# Mutating a nanobody against a Nif11 domain-containing protein

The nanobody covers a patch of helices, loops and a short strand near the end of the target chain, where hydrophobic side chains lie among charged ones. The target is a Nif11 domain-containing protein from an Acidiferrobacteraceae bacterium.

Target sequence, possibly one domain of the protein: MNVPRAIEFFEHLDSAPELKSQLSSGSSISEIIRIAGDAGFHFSEDDLRGALNKKILDASSLPRPWGWKVARELGLVRSGNN

Starting nanobody: QVQLVESGGSLVQPGGSLRLSCAASGRLFNVRVMGWFRQAPGKEREFVAAINLISGDANYADSAKGRFTLSRDNTKNTVYLQMNSLKPDDTAVYYCAALKLKVGYGFEYYNIYWGQGTQVTVSS

Every structure and outcome here reflects a computed view of the interface, and nothing is measured in a lab. Numbering is sequential along each chain. Each mutant is built on and compared with the current lead, initially the starting nanobody.

## N59E/L99V

Q: In CDR2, Asn59 hydrogen-bonds to the backbone of target Asp58 and touches Ala59 and Ser60. In CDR3, Leu99 rests on target Trp68. What does N59E/L99V do?

A: Computed binding goes down sharply, and no reliable pose emerges. Glutamate may be repelled by target Asp58, or valine may fall short of the tryptophan.

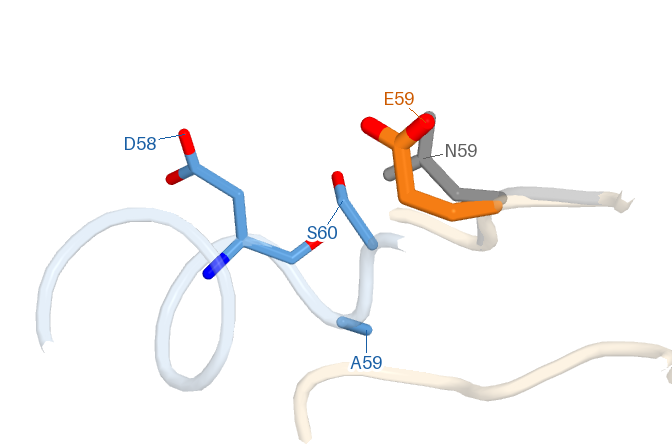
N59E overlaid on the earlier pose, with the old side chain gray, the new one orange, and target Asp58, Ala59 and Ser60 blue. Only one of the repeated predictions is pictured each time, with dashes for its possible hydrogen bonds; the text follows the consensus of the predictions, so the two can differ.

## N59G/Y113I

Q: What if N59G/Y113I removes that asparagine side chain and replaces CDR3's Tyr113, which lies against target Gly80?

A: The calculation strongly disfavors it. Gly59 makes a backbone hydrogen bond with target Ala59, but Ile113 finds no stable partner, and binder Val33 and Asn111 lose contacts. Both loops probably fit less snugly.

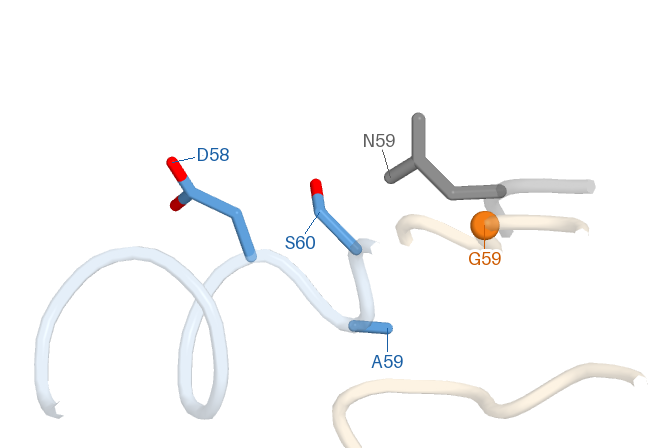
N59G beside target Asp58, Ala59 and Ser60.

## D57F/Y109Q

Q: Asp57 in CDR2 grazes target Ala59, while Tyr109 in CDR3 leans on target Leu76 and Arg78. How does D57F/Y109Q fare?

A: The modelled interaction gets much weaker. Phe57 only brushes target Asp58, and Gln109 hardly reaches target Gly75 and Leu76. Lost ring packing may contribute, as may repulsion between binder Lys102 and target Arg78, now close together.

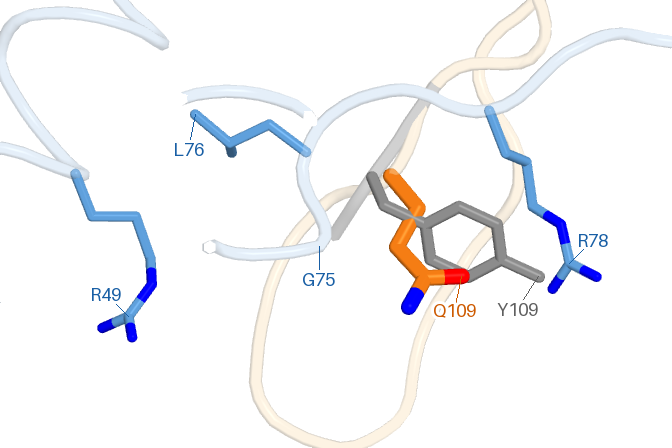
Y109Q with target Gly75, Leu76 and Arg78.

## N52E/Y109F

Q: N52E/Y109F changes Asn52, a CDR2 residue hydrogen-bonded to the backbone of target Leu57, and removes Tyr109's hydroxyl. What follows?

A: Computed binding drops steeply, with no dependable placement. A negative charge near target Asp58 is a plausible cause, though the hydroxyl may also matter.

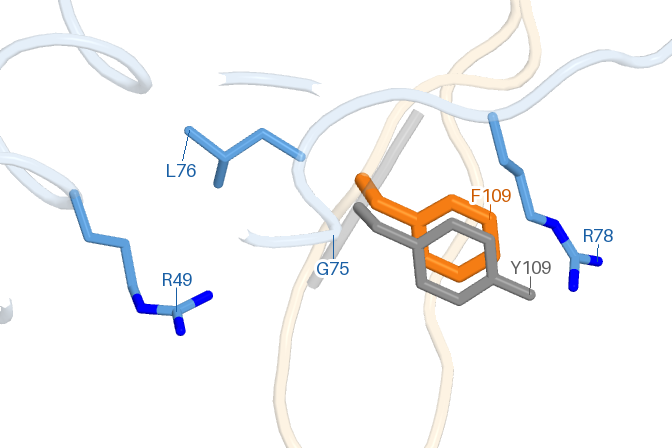
Y109F near target Leu76 and Arg78.

## A50W/N111Y

Q: Ala50 in CDR2 touches target Ala59, and Asn111 in CDR3 touches target Gly80. What comes of enlarging both with A50W/N111Y?

A: The mutant is disfavored by the calculation. Trp50 reaches target Ile56, Ala59, Ser60, Leu62 and Trp68, and Tyr111 adds target Arg78. However, binder Glu46 loses its salt bridge to target Arg64, and binder Val33 and Phe47 lose contacts. The added bulk seems to displace its neighbors.

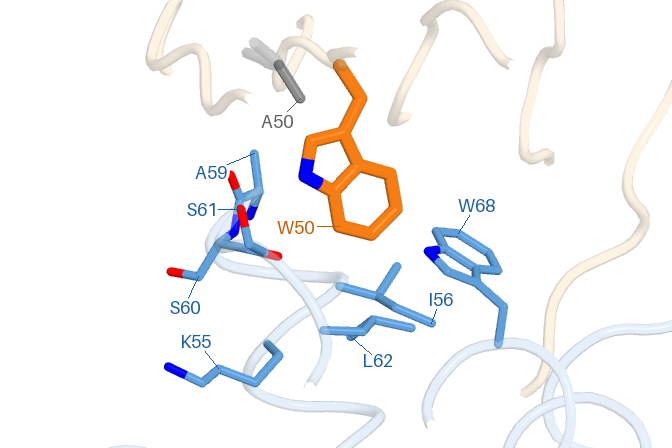
A50W among target Ile56, Ala59, Ser60, Leu62 and Trp68.

## F107Y/Y110R

Q: In CDR3, Phe107 skims target Arg49, Gly75 and Arg78. Tyr110 hydrogen-bonds to target Asn53, nestles against Ile56, Leu57 and Leu76, and pairs backbones with Leu76 and Arg78. What about F107Y/Y110R?

A: The modelled interaction is far weaker and the pose uncertain. Arginine's charge probably suits the hydrophobic patch poorly.

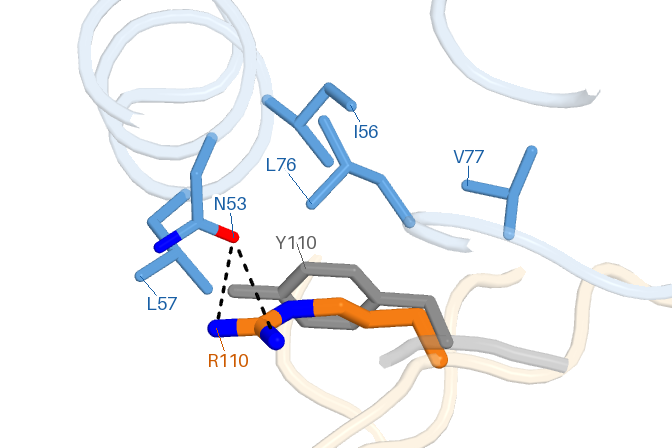
Y110R with target Asn53, Ile56, Leu57 and Leu76.

## Y110M/Y113L

Q: How does Y110M/Y113L do, with aliphatic side chains replacing the tyrosines on that patch and on target Gly80?

A: Computed binding falls a long way. Met110 keeps the backbone bonds, but its side chain meets only target Leu57, while Leu113 shifts to target Asn81. A flexible chain may cover the patch less well than a ring.

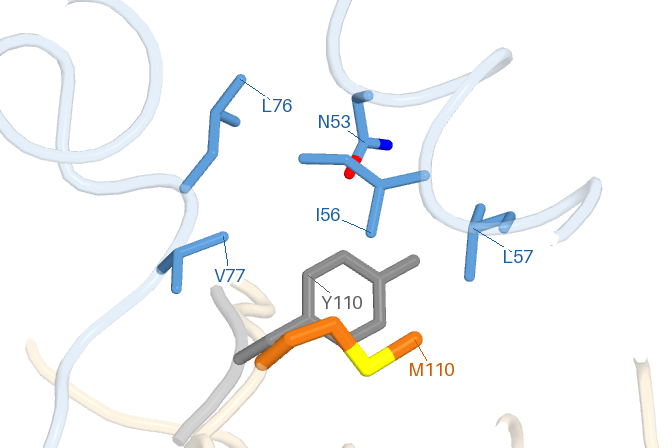
Y110M facing target Ile56, Leu57 and Leu76.

## Y109W/N111D

Q: Tyr109 contacts target Leu76 and Arg78, and Asn111 contacts target Gly80. What is the effect of Y109W/N111D?

A: Computed binding goes up, and this becomes the current lead. Both positions keep their partners. Binder Gln1 gains target Asn82 and Phe107 settles against target Arg49, although Tyr110 loses target Leu57. The broader ring, an acid near target Arg78, or both may help.

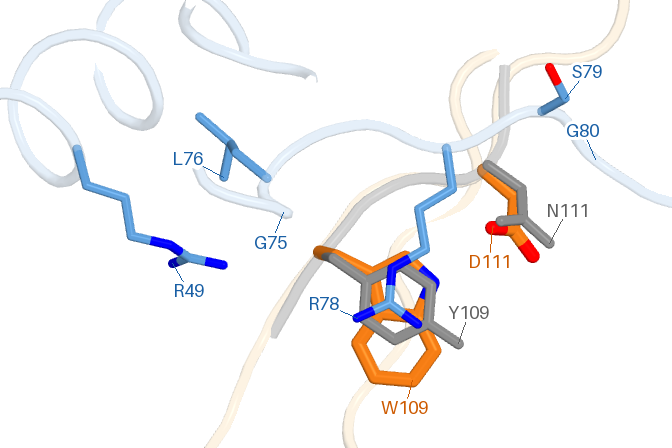
Y109W/N111D alongside target Leu76, Arg78 and Gly80.

## I51V/Y113A

Q: Ile51 in CDR2 scarcely meets target Ala59, while Tyr113 now spans target Gly80, Asn81 and Asn82. What happens when I51V/Y113A shortens both?

A: The calculation disfavors this heavily. Val51 stays marginal, Ala113 has no lasting contact, and binder Gln1 and Val2 lose their hydrogen bonds to target Asn82. The tyrosine may hold the target's tail in place.

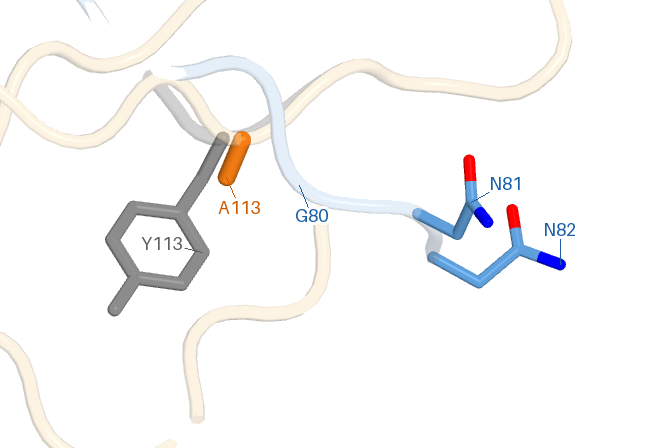
Y113A beside target Gly80, Asn81 and Asn82.

## Y110M/Y113L with Trp109 and Asp111

Q: Tyr110 now rests on target Ile56 and Leu76, and Tyr113 on the target's tail. How does Y110M/Y113L fare in this setting?

A: Again the modelled interaction weakens greatly. Met110 trades target Asn53, Ile56 and Leu76 side-chain contacts for Leu57, and Leu113 misses target Asn82. Ring packing seems important at one or both positions.

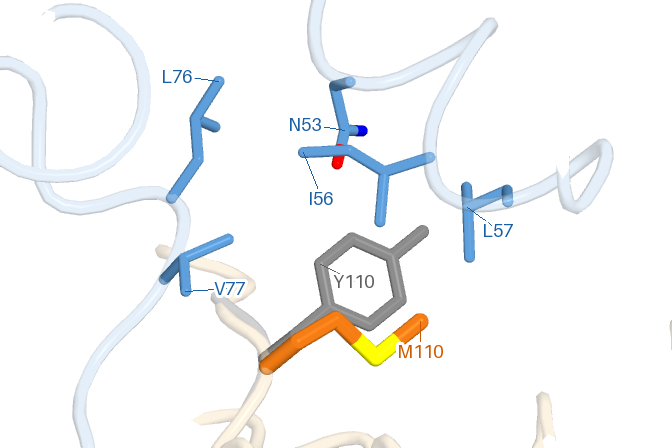
Y110M with target Asn53, Ile56, Leu57 and Leu76.

## D57L/I112P

Q: Asp57 lightly touches target Ala59. Ile112 in CDR3 sits against target Val77 and pairs backbones with Arg78 and Gly80. What does D57L/I112P bring?

A: Computed binding plunges, leaving no trustworthy pose. Proline lacks a backbone NH, so it likely disrupts the pairing.

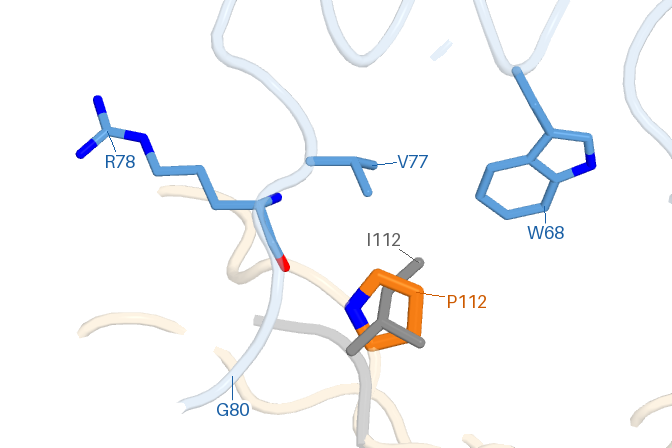
I112P overlaid on the earlier pose, with target Val77, Arg78 and Gly80.

## E108D/I112A

Q: The backbone of CDR3's Glu108 hydrogen-bonds to target Arg49, and Ile112 covers target Val77. What if E108D/I112A trims both?

A: It is strongly disfavored by the calculation, which cannot place it reliably. Alanine may leave the valine uncovered, although the shorter acid could contribute.

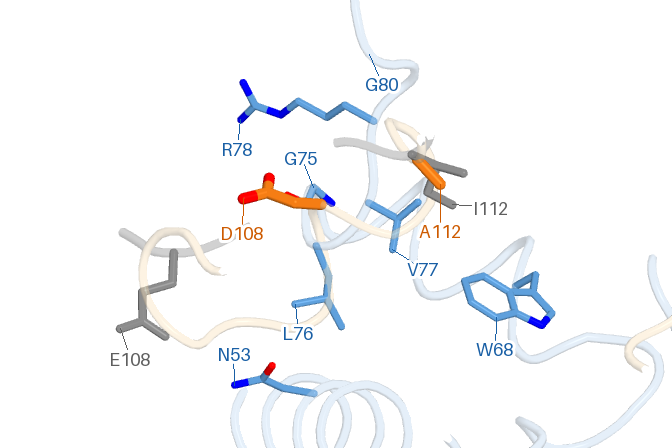
E108D/I112A overlaid on the earlier pose, with target Asn53, Val77 and Arg78.

## N59T/I112S

Q: N59T/I112S puts hydroxyls where Asn59 meets the backbone of target Asp58 and Ile112 meets target Val77. What results?

A: The modelled interaction becomes much weaker, with no settled pose. Threonine may miss the hydrogen bond, and serine offers little hydrophobic surface.

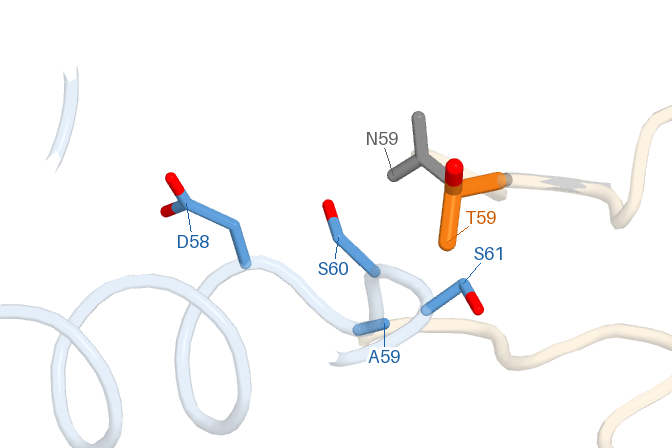
N59T overlaid on the earlier pose, with target Asp58, Ala59 and Ser60.

## N52R/Y110F

Q: Asn52 hydrogen-bonds to the backbone of target Leu57, and Tyr110 to target Asn53. How does N52R/Y110F compare?

A: The calculation favors it, making it the current lead. Arg52 lies against target Asp58. Phe110 keeps the backbone pairing and covers target Ile56, Leu57 and Leu76. The hydroxyl appears dispensable, and better packing or complementary charge may outweigh lost contacts with target Asn82.

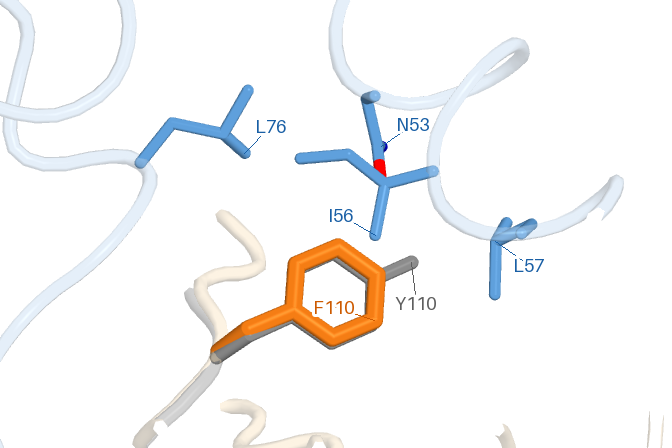
Y110F among target Asn53, Ile56, Leu57 and Leu76.

## A50I/I112T

Q: With Ala50 against target Ala59 and Ile112 against target Val77, what does A50I/I112T do?

A: Computed binding is far lower, and the arrangement is unresolved. Isoleucine may crowd position 50, while threonine, though branched, may be too small or polar for position 112.

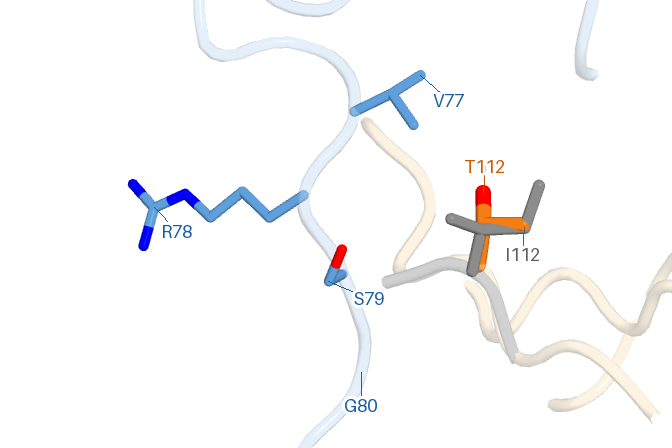
I112T overlaid on the earlier pose, with target Val77, Arg78 and Gly80.

## I54D/F107E

Q: Ile54 in CDR2 has no regular partner, and Phe107 only grazes target Arg49 and Arg78. What happens when I54D/F107E makes both acidic?

A: The modelled interaction gets stronger, and the mutant becomes the current lead. Glu107 forms salt bridges with both arginines, while Asp54 remains unengaged. Binder Arg52 now bridges to target Asp58, and binder Gln1 and Val2 regain target Asn82. Charge pairing is the likely reason, though neither mutation is tested alone.

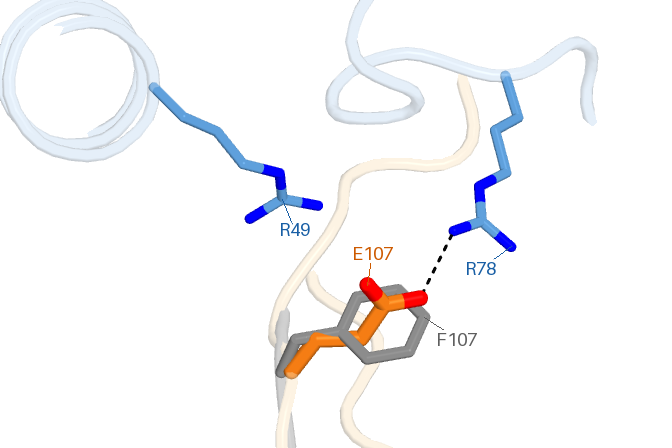
F107E with target Arg49 and Arg78.

## I51L/Y113K

Q: Ile51 brushes target Ala59, and Tyr113 lies on target Gly80 and Asn82. Where does I51L/Y113K land?

A: Computed binding goes down. Leu51 remains peripheral, Lys113 keeps only target Gly80, and binder Gln1 and Val2 release the target's tail. This again suggests a steadying role for the tyrosine.

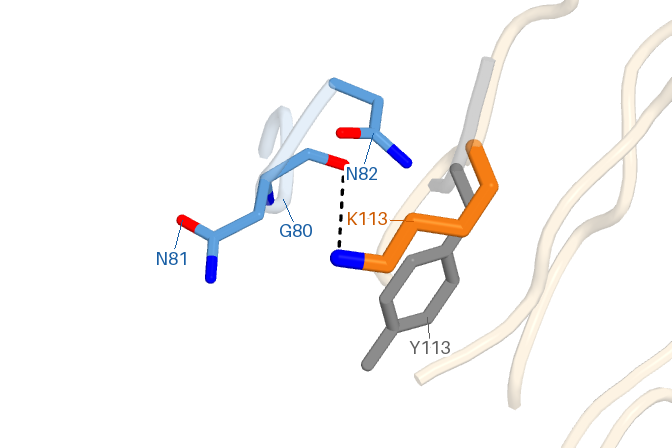
Y113K near target Gly80, Asn81 and Asn82.

## R52E/D111R

Q: Arg52 forms a salt bridge with target Asp58, and Asp111 touches target Gly80. What if R52E/D111R reverses both charges?

A: The calculation strongly disfavors the pair and yields no credible pose. Glu52 probably repels target Asp58, and Arg111 may repel target Arg78.

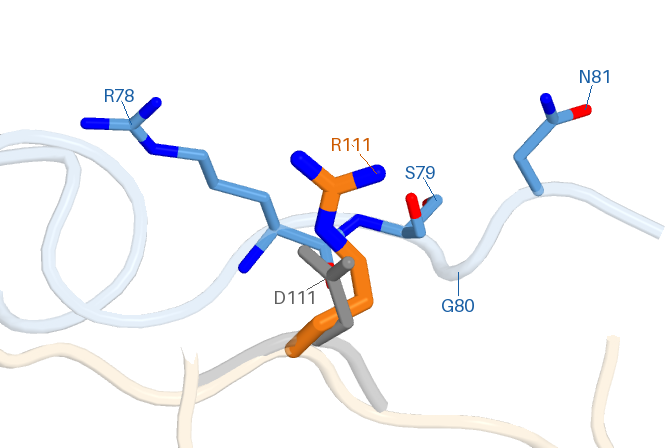
D111R overlaid on the earlier pose, with target Arg78, Ser79 and Gly80.

## What this target wants

The best design carries N52R/I54D/F107E/Y109W/Y110F/N111D. Its predicted binding is far stronger than the starting nanobody's, and its interface is modelled with confidence.

Final sequence: QVQLVESGGSLVQPGGSLRLSCAASGRLFNVRVMGWFRQAPGKEREFVAAIRLDSGDANYADSAKGRFTLSRDNTKNTVYLQMNSLKPDDTAVYYCAALKLKVGYGEEWFDIYWGQGTQVTVSS

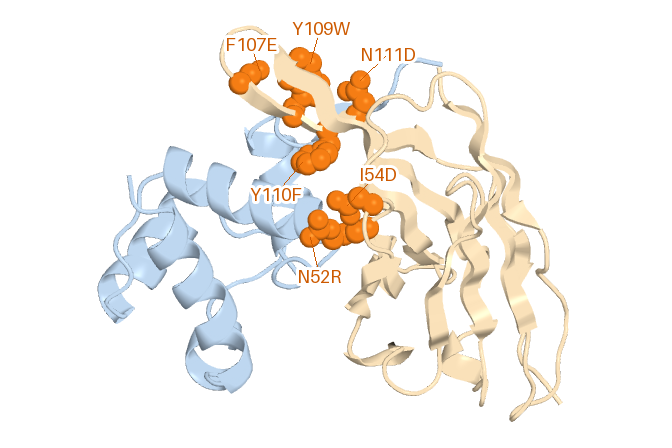
The final complex, with the target pale blue, the binder pale orange and the mutated side chains as orange spheres.

The predictions favor a CDR3 that pairs with the target's strand through the backbones of binder positions 110 and 112. They favor an aromatic ring at 110 over target Ile56, Leu57 and Leu76, and isoleucine at 112 over target Val77. On either side, binder Trp109 covers target Leu76 and Arg78, and binder Tyr113 meets the tail.

Around this core, the favored designs match charges: binder Glu107 faces target Arg49 and Arg78, binder Arg52 faces target Asp58, and binder position 111 is acidic. They also retain the binder's small Ala50, hydrogen-bonding Asn59 and hydrophobic Leu99.

Because the mutations come in pairs, each single preference is an inference. With that caution, the predictions argue against binders with bulk at 50, glutamate at 52 or 59, arginine at 111, lost rings at 109, 110 or 113, and proline or a small or polar side chain at 112.